# Shaping a nanobody against a glutaredoxin

The target is a glutaredoxin from Candidatus Nanohalobia, possibly one domain of a longer protein.

Target sequence: MSEEIEVFTTPTCPYCTKIKKWLDENNHSYKEHNVGEDKEQAKRMIQRTGQRGVPQTFIGDETVLGFQPDKIEKAIQKEIES

Starting nanobody: QVQLVESGGGLVQAGGSLRLSCAASGNISNIRVMGWYRQTPGSQRELVATIDLSRLLPAGNTNYVDSVKGRFTISGDNAKNTVYLQMSSLKPEDTAVYYCNLNQHDLRRKVMYFYWGQGTQVTVSS

Computed backbone of the complex, before any changes:
Amino acid sequence: MSEEIEVFTTPTCPYCTKIKKWLDENNHSYKEHNVGEDKEQAKRMIQRTGQRGVPQTFIGDETVLGFQPDKIEKAIQKEIES
Amino acid sequence: QVQLVESGGGLVQAGGSLRLSCAASGNISNIRVMGWYRQTPGSQRELVATIDLSRLLPAGNTNYVDSVKGRFTISGDNAKNTVYLQMSSLKPEDTAVYYCNLNQHDLRRKVMYFYWGQGTQVTVSS
């Protein structure tokens, strides 16, 4: 099964909008979790990373906090090569 | 650390009114978004209303979910780090646990940190 990118967001987060736009423009598919509405995904995010901030991007075993497209790209390439 | 304390919930007859309050304390940013969500058993939380708050500028935009427009009003008191939800013309469908929410910027990390209160029950009887 190919690795899936997951993005954790809230509706009032401009950085979340920017990360989704960047993923779309770079042809990366992802699953979005609205953590304002989805308590279970909010708990999962916090339990995995210890962080309450959004956006968070999960790429395989890697996680990236905030709008950091260079780190996301590196994590994606690492997953492809492993 | 940020703490949010809600108050003002309770039981009210349909057509009645309630005012919810949420006081924020701790390390509060000058620029943040506060608001209210609500949740019924078996459903996800629903955003109800938000208000942009700034200690440096006049109070910013408010937003409401369509089902409460004209009935609910969100307002803020920046000096007290407090937001209010004035609920009028209440319907049984408004019965839910109401959660206060705060989102504040970390501009350097390009992250918004969010915080929740423990919730306050609003019950509207017919």
């Amino acid at each position: 099964m190919s690795e899936e990118i997951e993005v954790f967001t809230t509706p009032t987060c401009p950085y979340c909008t920017k990360i989704k736009k960047w993923l779309d423009e770079n042809n990366h598919s992802y699953k979005e979790h609205n953590v304002g509405e989805d308590k279970e995904q909010a708990k999962r995010m916090i339990q995995r990373t210890g962080q309450r901030g959004v956006p968070q991007t999960f790429i395989g075993d890697e996680t990236v906090l905030g709008f950091q497209p260079d780190k996301i790209e590196k994590a994606i390439q690492k997953e492809i090569e492993s | 650390q940020v703490q949010l304390v809600e108050s003002g919930g309770g039981l009210v007859q349909a057509g009645g009114s309630l005012r919810l309050s949420c006081a924020a304390s701790g390390n509060i940013s000058n620029i943040r978004v506060m608001g209210w969500y609500r949740q019924t058993p078996g459903s996800q939380r629903e955003l109800v209303a938000t208000i942009d708050l700034s200690r440096l500028l006049p109070a910013g935009n408010t937003n409401y979910v369509d089902s409460v427009k004209g009935r609910f009003t969100i307002s803020g008191d920046n000096a007290k780090n407090t937001v209010y939800l004035q609920m009028s013309s209440l319907k049984p469908e408004d019965t839910a646990v109401y959660y206060c929410n705060l989102n504040q910027h970390d501009l350097r990390r390009k992250v918004m940190y969010f915080y929740w209160g423990q919730g306050t029950q609003v019950t509207v009887s017919s």

The target's site consists mostly of loops, and includes T10 to Y15, V35 to K39, Q51 to P55, L65 to G66 and F67, and a helix face around M45. Numbering runs sequentially along each chain, without an antibody scheme. All structures and outcomes here are computed, and none comes from a measurement. Each mutant is compared with the baseline, the best design so far.

## D106R, L107G and M112Q

What happens when CDR3 takes D106R, L107G and M112Q together? Predicted binding is greatly reduced. Binder M112 had rested against target C13 and Y15 and formed a backbone hydrogen bond with target V54, while the other two positions only grazed target Y15. The mutant cannot be placed reliably, and no single substitution can be blamed.

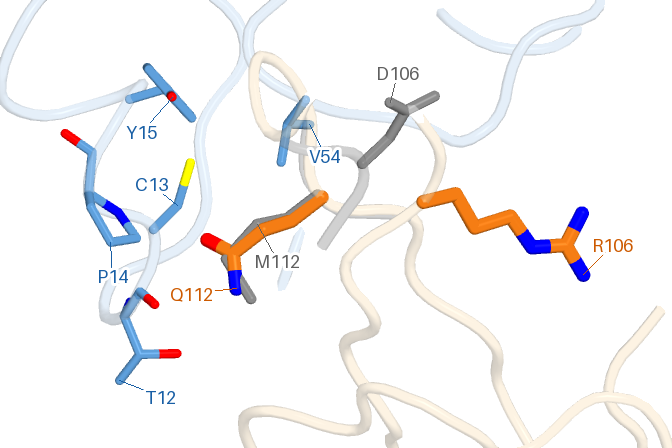
M112Q and D106R near target C13, Y15 and V54, with old side chains gray, new ones orange and target residues blue. Throughout, dashed lines are the polar contacts of just the one model drawn; the text goes by what most predictions agree on, which may be fewer bonds.

## V111I

How does the extra carbon of V111I fare in CDR3? The mutant is a far poorer predicted binder. Valine contacts target G53, V54, L65 and G66, and isoleucine keeps all but L65. The fit against this glycine-rich surface may leave little spare room.

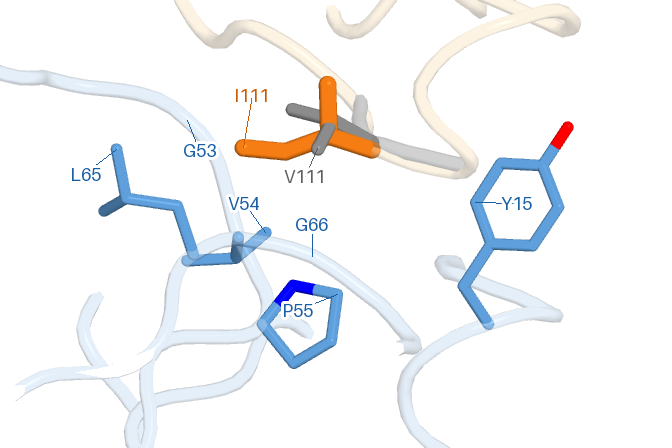
V111I beside target G53, V54, L65 and G66.

## F114S

What follows when F114S removes a CDR3 ring? Predicted binding is about unchanged, and the baseline stays. Phenylalanine lies against target V35, M45, R52 and V54, whereas serine only brushes R52. Some packing elsewhere also goes, but a new backbone hydrogen bond between binder R109 and target F67 may compensate.

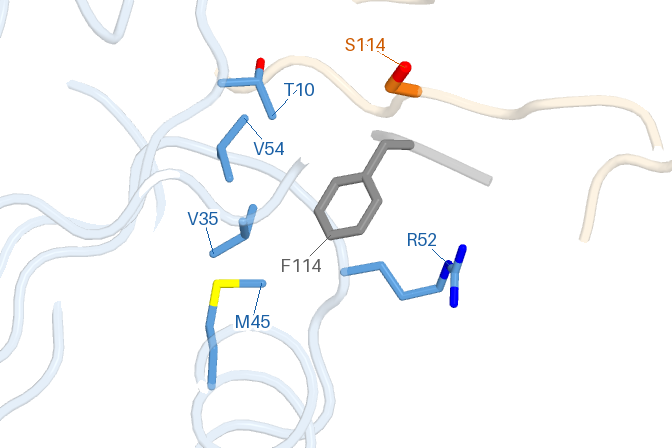
F114S among target V35, M45, R52 and V54.

## Y113W

Does enlarging the neighboring ring with Y113W matter? Predicted binding is improved, and this mutant becomes the baseline. Both rings sit against target R52 and G53, and binder F114 now also reaches target G53. The broader indole probably covers this loop more fully.

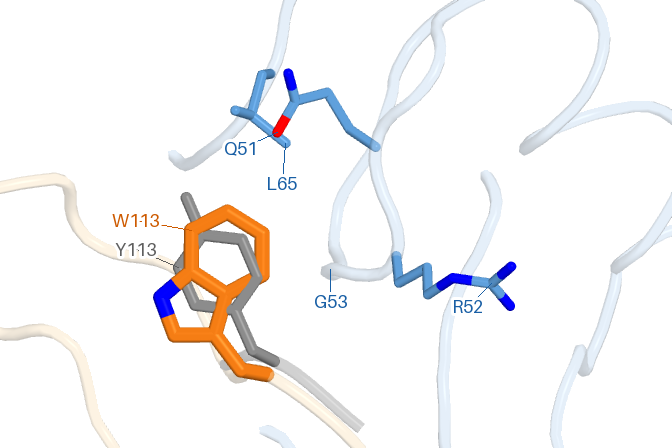
Y113W beside target Q51, R52, G53 and L65.

## D106N

What does neutralizing a CDR3 charge with D106N do? It is predicted to weaken binding sharply. Either residue only grazes target Y15. Elsewhere, binder R45 loses a hydrogen bond to the target V35 backbone, and binder V111 gains contact with target G66. Local contacts do not explain the drop, though the charge might help organize the loop.

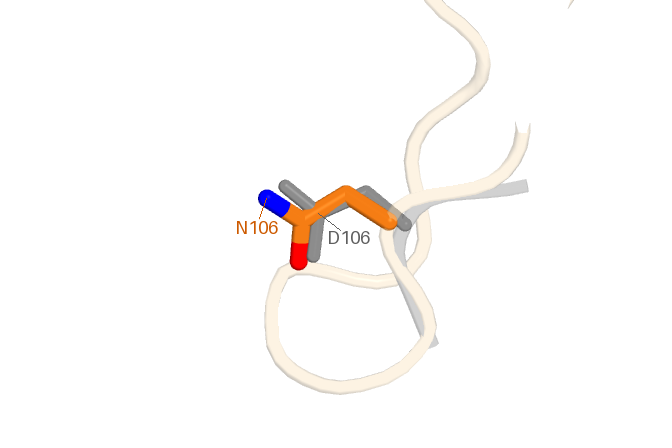
D106N, with no target residue near enough to draw.

## M112K and F114K

How does the site receive two lysines, M112K and F114K? They are predicted to destabilize the complex severely, leaving no dependable pose. The methionine had covered target C13, P14 and Y15, and the phenylalanine the patch around target V35 and M45. Burying charges there, close to target R52, is probably costly.

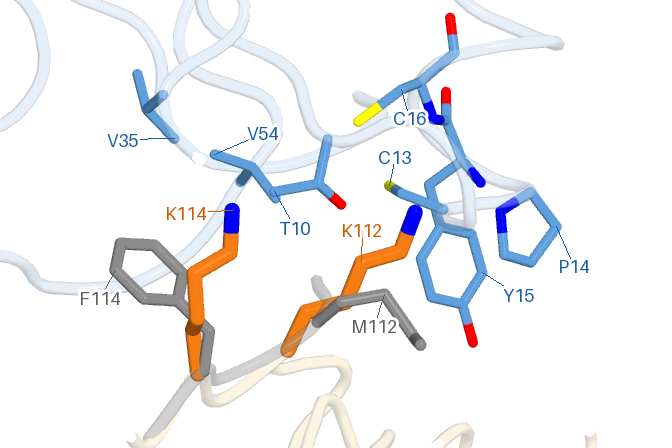
M112K and F114K laid onto the earlier pose, near target C13, Y15, V35 and V54.

## T50G and L107I

What comes of pairing T50G in CDR2 with L107I in CDR3? Predicted binding is much reduced. Glycine gives up the threonine's contact with target T12, while binder position 107 still scarcely meets target Y15. Lost packing or altered backbone preferences could be responsible, but the substitutions are not separated.

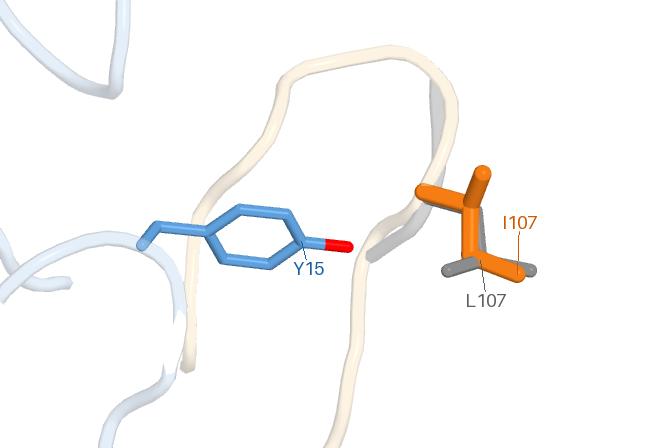
L107I near target Y15.

## N103L, L107M and R109K

Do N103L, L107M and R109K in CDR3 shift the balance? Predicted binding is essentially unchanged, so none is kept. Leucine settles against target T12, while the other two positions remain peripheral. Gains and losses elsewhere may cancel: binder L47 gains a hydrogen bond to target E37, for example, as binder R45 loses one to target V35.

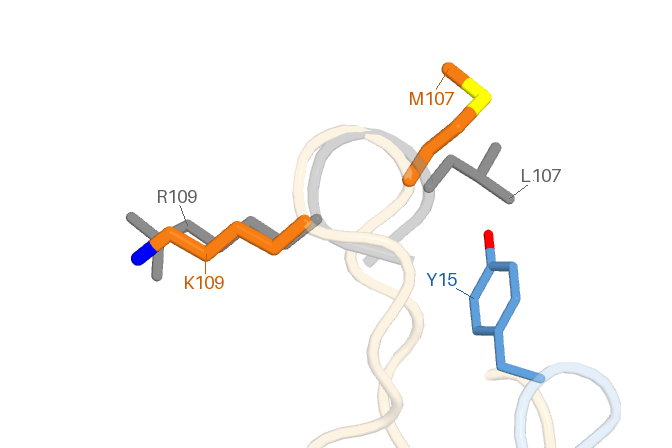
R109K and L107M near target Y15.

## D106W, M112Y and F114Y

What do the aromatic substitutions D106W, M112Y and F114Y produce? The result is a much poorer predicted binder, with no trustworthy placement. A rigid tyrosine may not fit where flexible methionine met target C13, P14 and Y15, but losing binder D106 could also account for it.

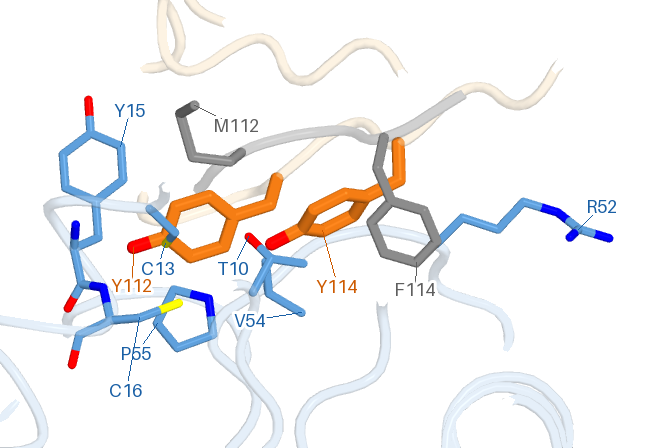
M112Y and F114Y laid onto the earlier pose, near target C13, Y15, R52 and V54.

## D106R

What does the charge reversal D106R do alone? Predicted binding is greatly reduced, and the pose becomes uncertain. Although the aspartate hardly touches target Y15, both asparagine and arginine fare badly in its place, suggesting an indirect role for its negative charge.

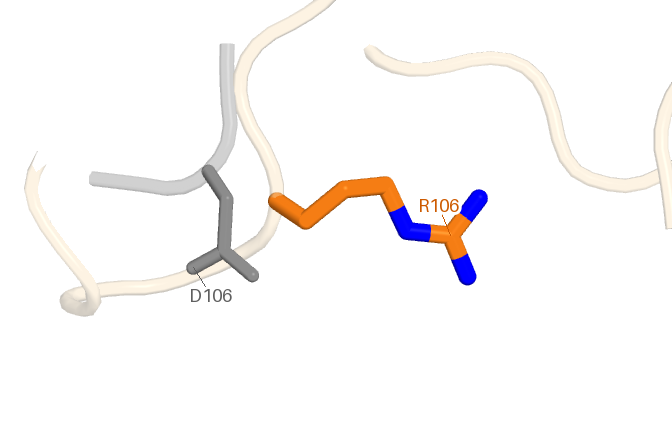
D106R, with no target residue within drawing range.

## H105F

How does H105F, a swap of CDR3 rings, perform? It is predicted to weaken binding. Phenylalanine keeps the contact with target P14 but cannot make histidine's hydrogen bond to target Y15, and binder M112 slips off both residues. A polar partner for that tyrosine seems useful.

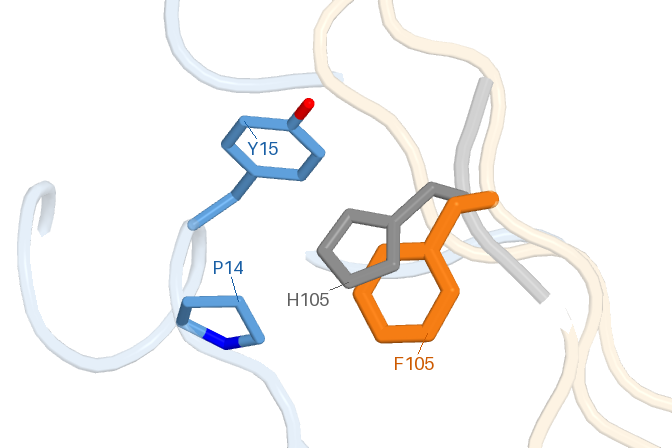
H105F beside target P14 and Y15.

## N103Q, K110D and W113Y

What if N103Q and K110D accompany the reversion W113Y? The complex is predicted to be strongly destabilized. Glutamine adds hydrogen bonds to target T10 and T12. However, aspartate loses the lysine's packing against target F67 while keeping the backbone bond, and the earlier tryptophan gain is undone. These losses plausibly outweigh the new bonds.

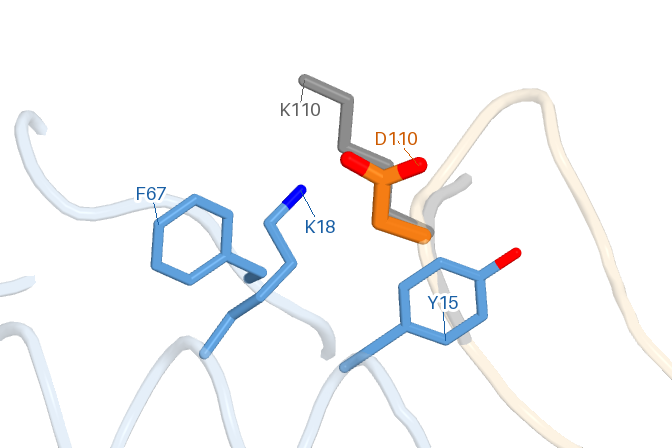
K110D near target Y15, K18 and F67.

## D106V, R109Y and W113N

Where do D106V, R109Y and W113N lead? Predicted binding is sharply reduced, and no reliable pose emerges. Binder R109 had only skimmed target G66 and F67. Losing the aspartate, or the ring over target R52 and G53, seems a likelier cause, though neither is isolated here.

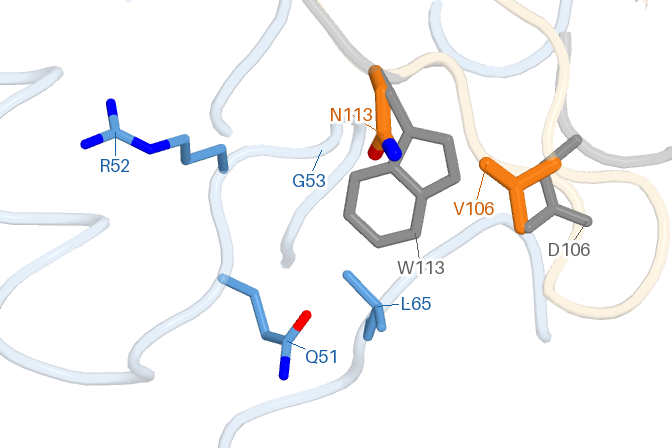
W113N and D106V, shown with target Q51, R52, G53 and L65.

## F114Y

Does the hydroxyl added by F114Y make a difference? Predicted binding stays about the same, and the baseline is retained. Tyrosine keeps the contacts with target V35, M45, R52 and V54 but leaves G53, so the patch apparently tolerates a hydroxyl.

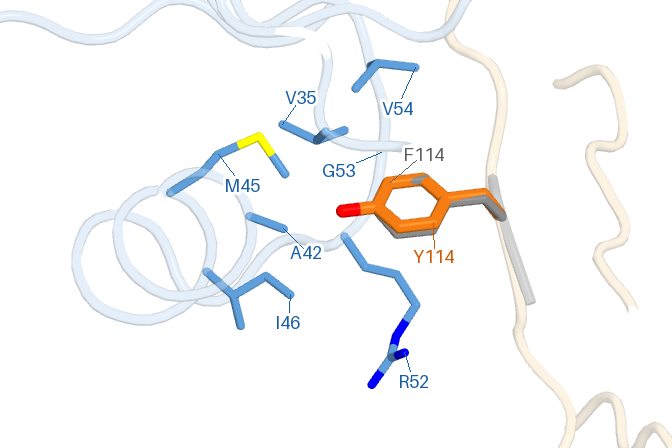
F114Y among target V35, M45, R52 and V54.

## T50I, K110N and F114R

How do T50I, K110N and F114R fare together? They are predicted to weaken binding greatly, and the mutant has no clear placement. The original residues touched target T12, target Y15 and F67, and the target M45 patch, respectively. Arginine may be repelled by target R52, and asparagine may be too short to replace lysine's packing.

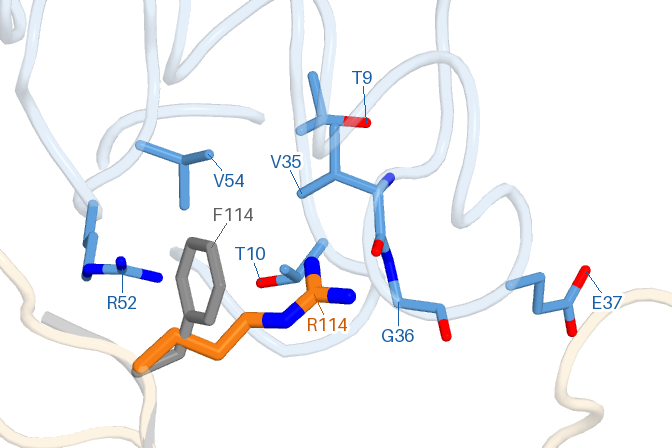
F114R laid onto the earlier pose, near target V35, R52 and V54.

## V111T and F114Y

What happens when V111T joins F114Y? This mutant is a poorer predicted binder. Threonine retains contact with target G53 and L65 and adds V54, while tyrosine sits much as it did alone. Since F114Y alone was neutral, suspicion falls on V111T, whose hydroxyl may suit this nonpolar spot poorly.

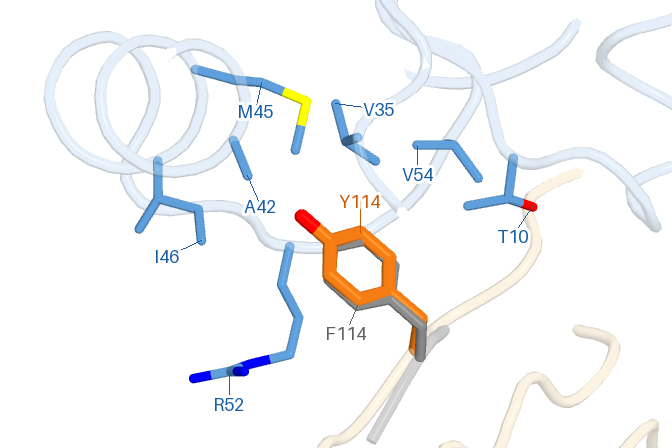
F114Y in the double mutant, among target V35, M45, R52 and V54.

## V33I, N103E and H105D

What results from V33I in CDR1 with N103E and H105D in CDR3? The combination is predicted to strengthen binding and becomes the baseline. Isoleucine keeps the contact with target T12. Glutamate hydrogen-bonds to target T10 and T12, which asparagine hardly reached. Aspartate preserves the hydrogen bond to target Y15 and leans on that residue instead of P14. Carboxylates are good partners for hydroxyl groups, a plausible explanation, though the credit cannot be divided.

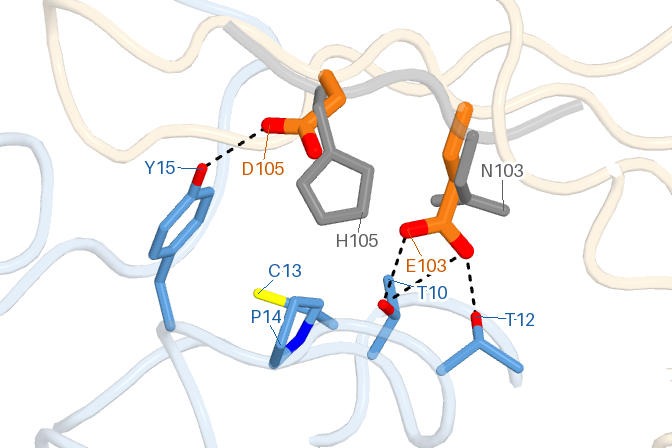
N103E and H105D near target T10, T12, P14 and Y15.

## F114Y and Y115N

How does this baseline respond to F114Y with Y115N in CDR3? Predicted binding is improved, and both substitutions are kept. Binder Y114 retains the phenylalanine's packing, while N115 replaces a ring contact with a hydrogen bond to target R52. Binder framework residues Y37 and L47 also gain contacts with target E37. The asparagine's bond may help, but neither substitution is tested alone on this baseline.

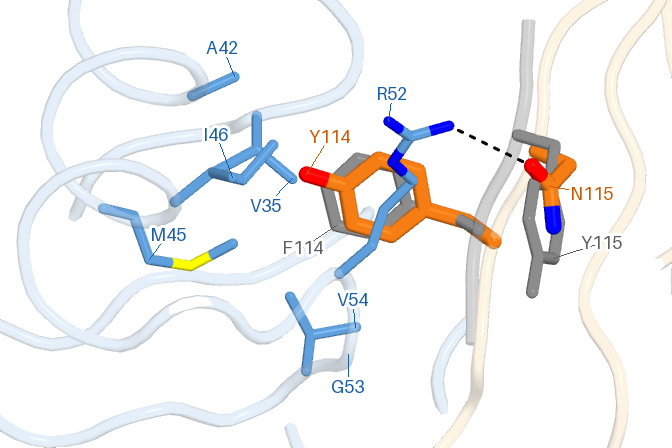
F114Y and Y115N near target V35, M45, R52 and V54.

## What the target wants from a binder

The best design carries V33I, N103E, H105D, Y113W, F114Y and Y115N, and is a far better predicted binder than the start.

Final sequence: QVQLVESGGGLVQAGGSLRLSCAASGNISNIRIMGWYRQTPGSQRELVATIDLSRLLPAGNTNYVDSVKGRFTISGDNAKNTVYLQMSSLKPEDTAVYYCNLEQDDLRRKVMWYNWGQGTQVTVSS

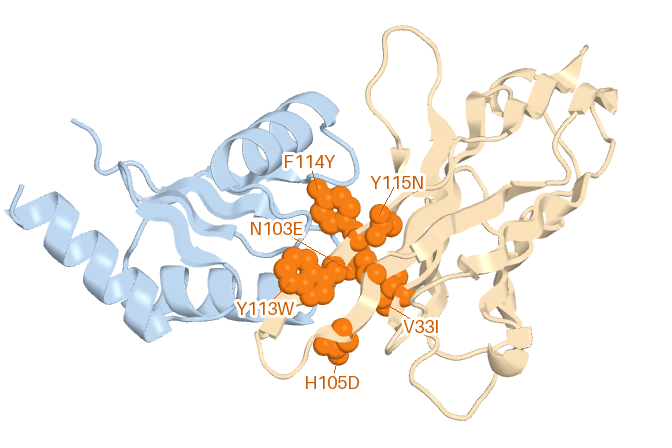
The final complex, with the target pale blue, the binder pale orange and substituted side chains as orange spheres.

The predictions favor a CDR3 whose backbone pairs with target F67, V54 and R52 through binder positions 110, 112 and 114. Along that stretch they favor a long lysine at 110, a compact valine at 111, a flexible methionine at 112 and a broad tryptophan at 113, although 110 and 112 change only in combinations. Position 114 is more tolerant, accepting phenylalanine, tyrosine or serine.

Around this core, the favored design places acidic side chains at 103 and 105 against target T10, T12 and Y15, and asparagine at 115 against target R52. Binder I33 and T50 flank target T12, while framework residues hold target G36 to K39.

The predictions argue against replacing binder D106 despite its sparse contacts, against a larger or polar residue at 111, and against removing the hydrogen bond at 105. Combinations that put a positive charge at 112 or 114 are also disfavored.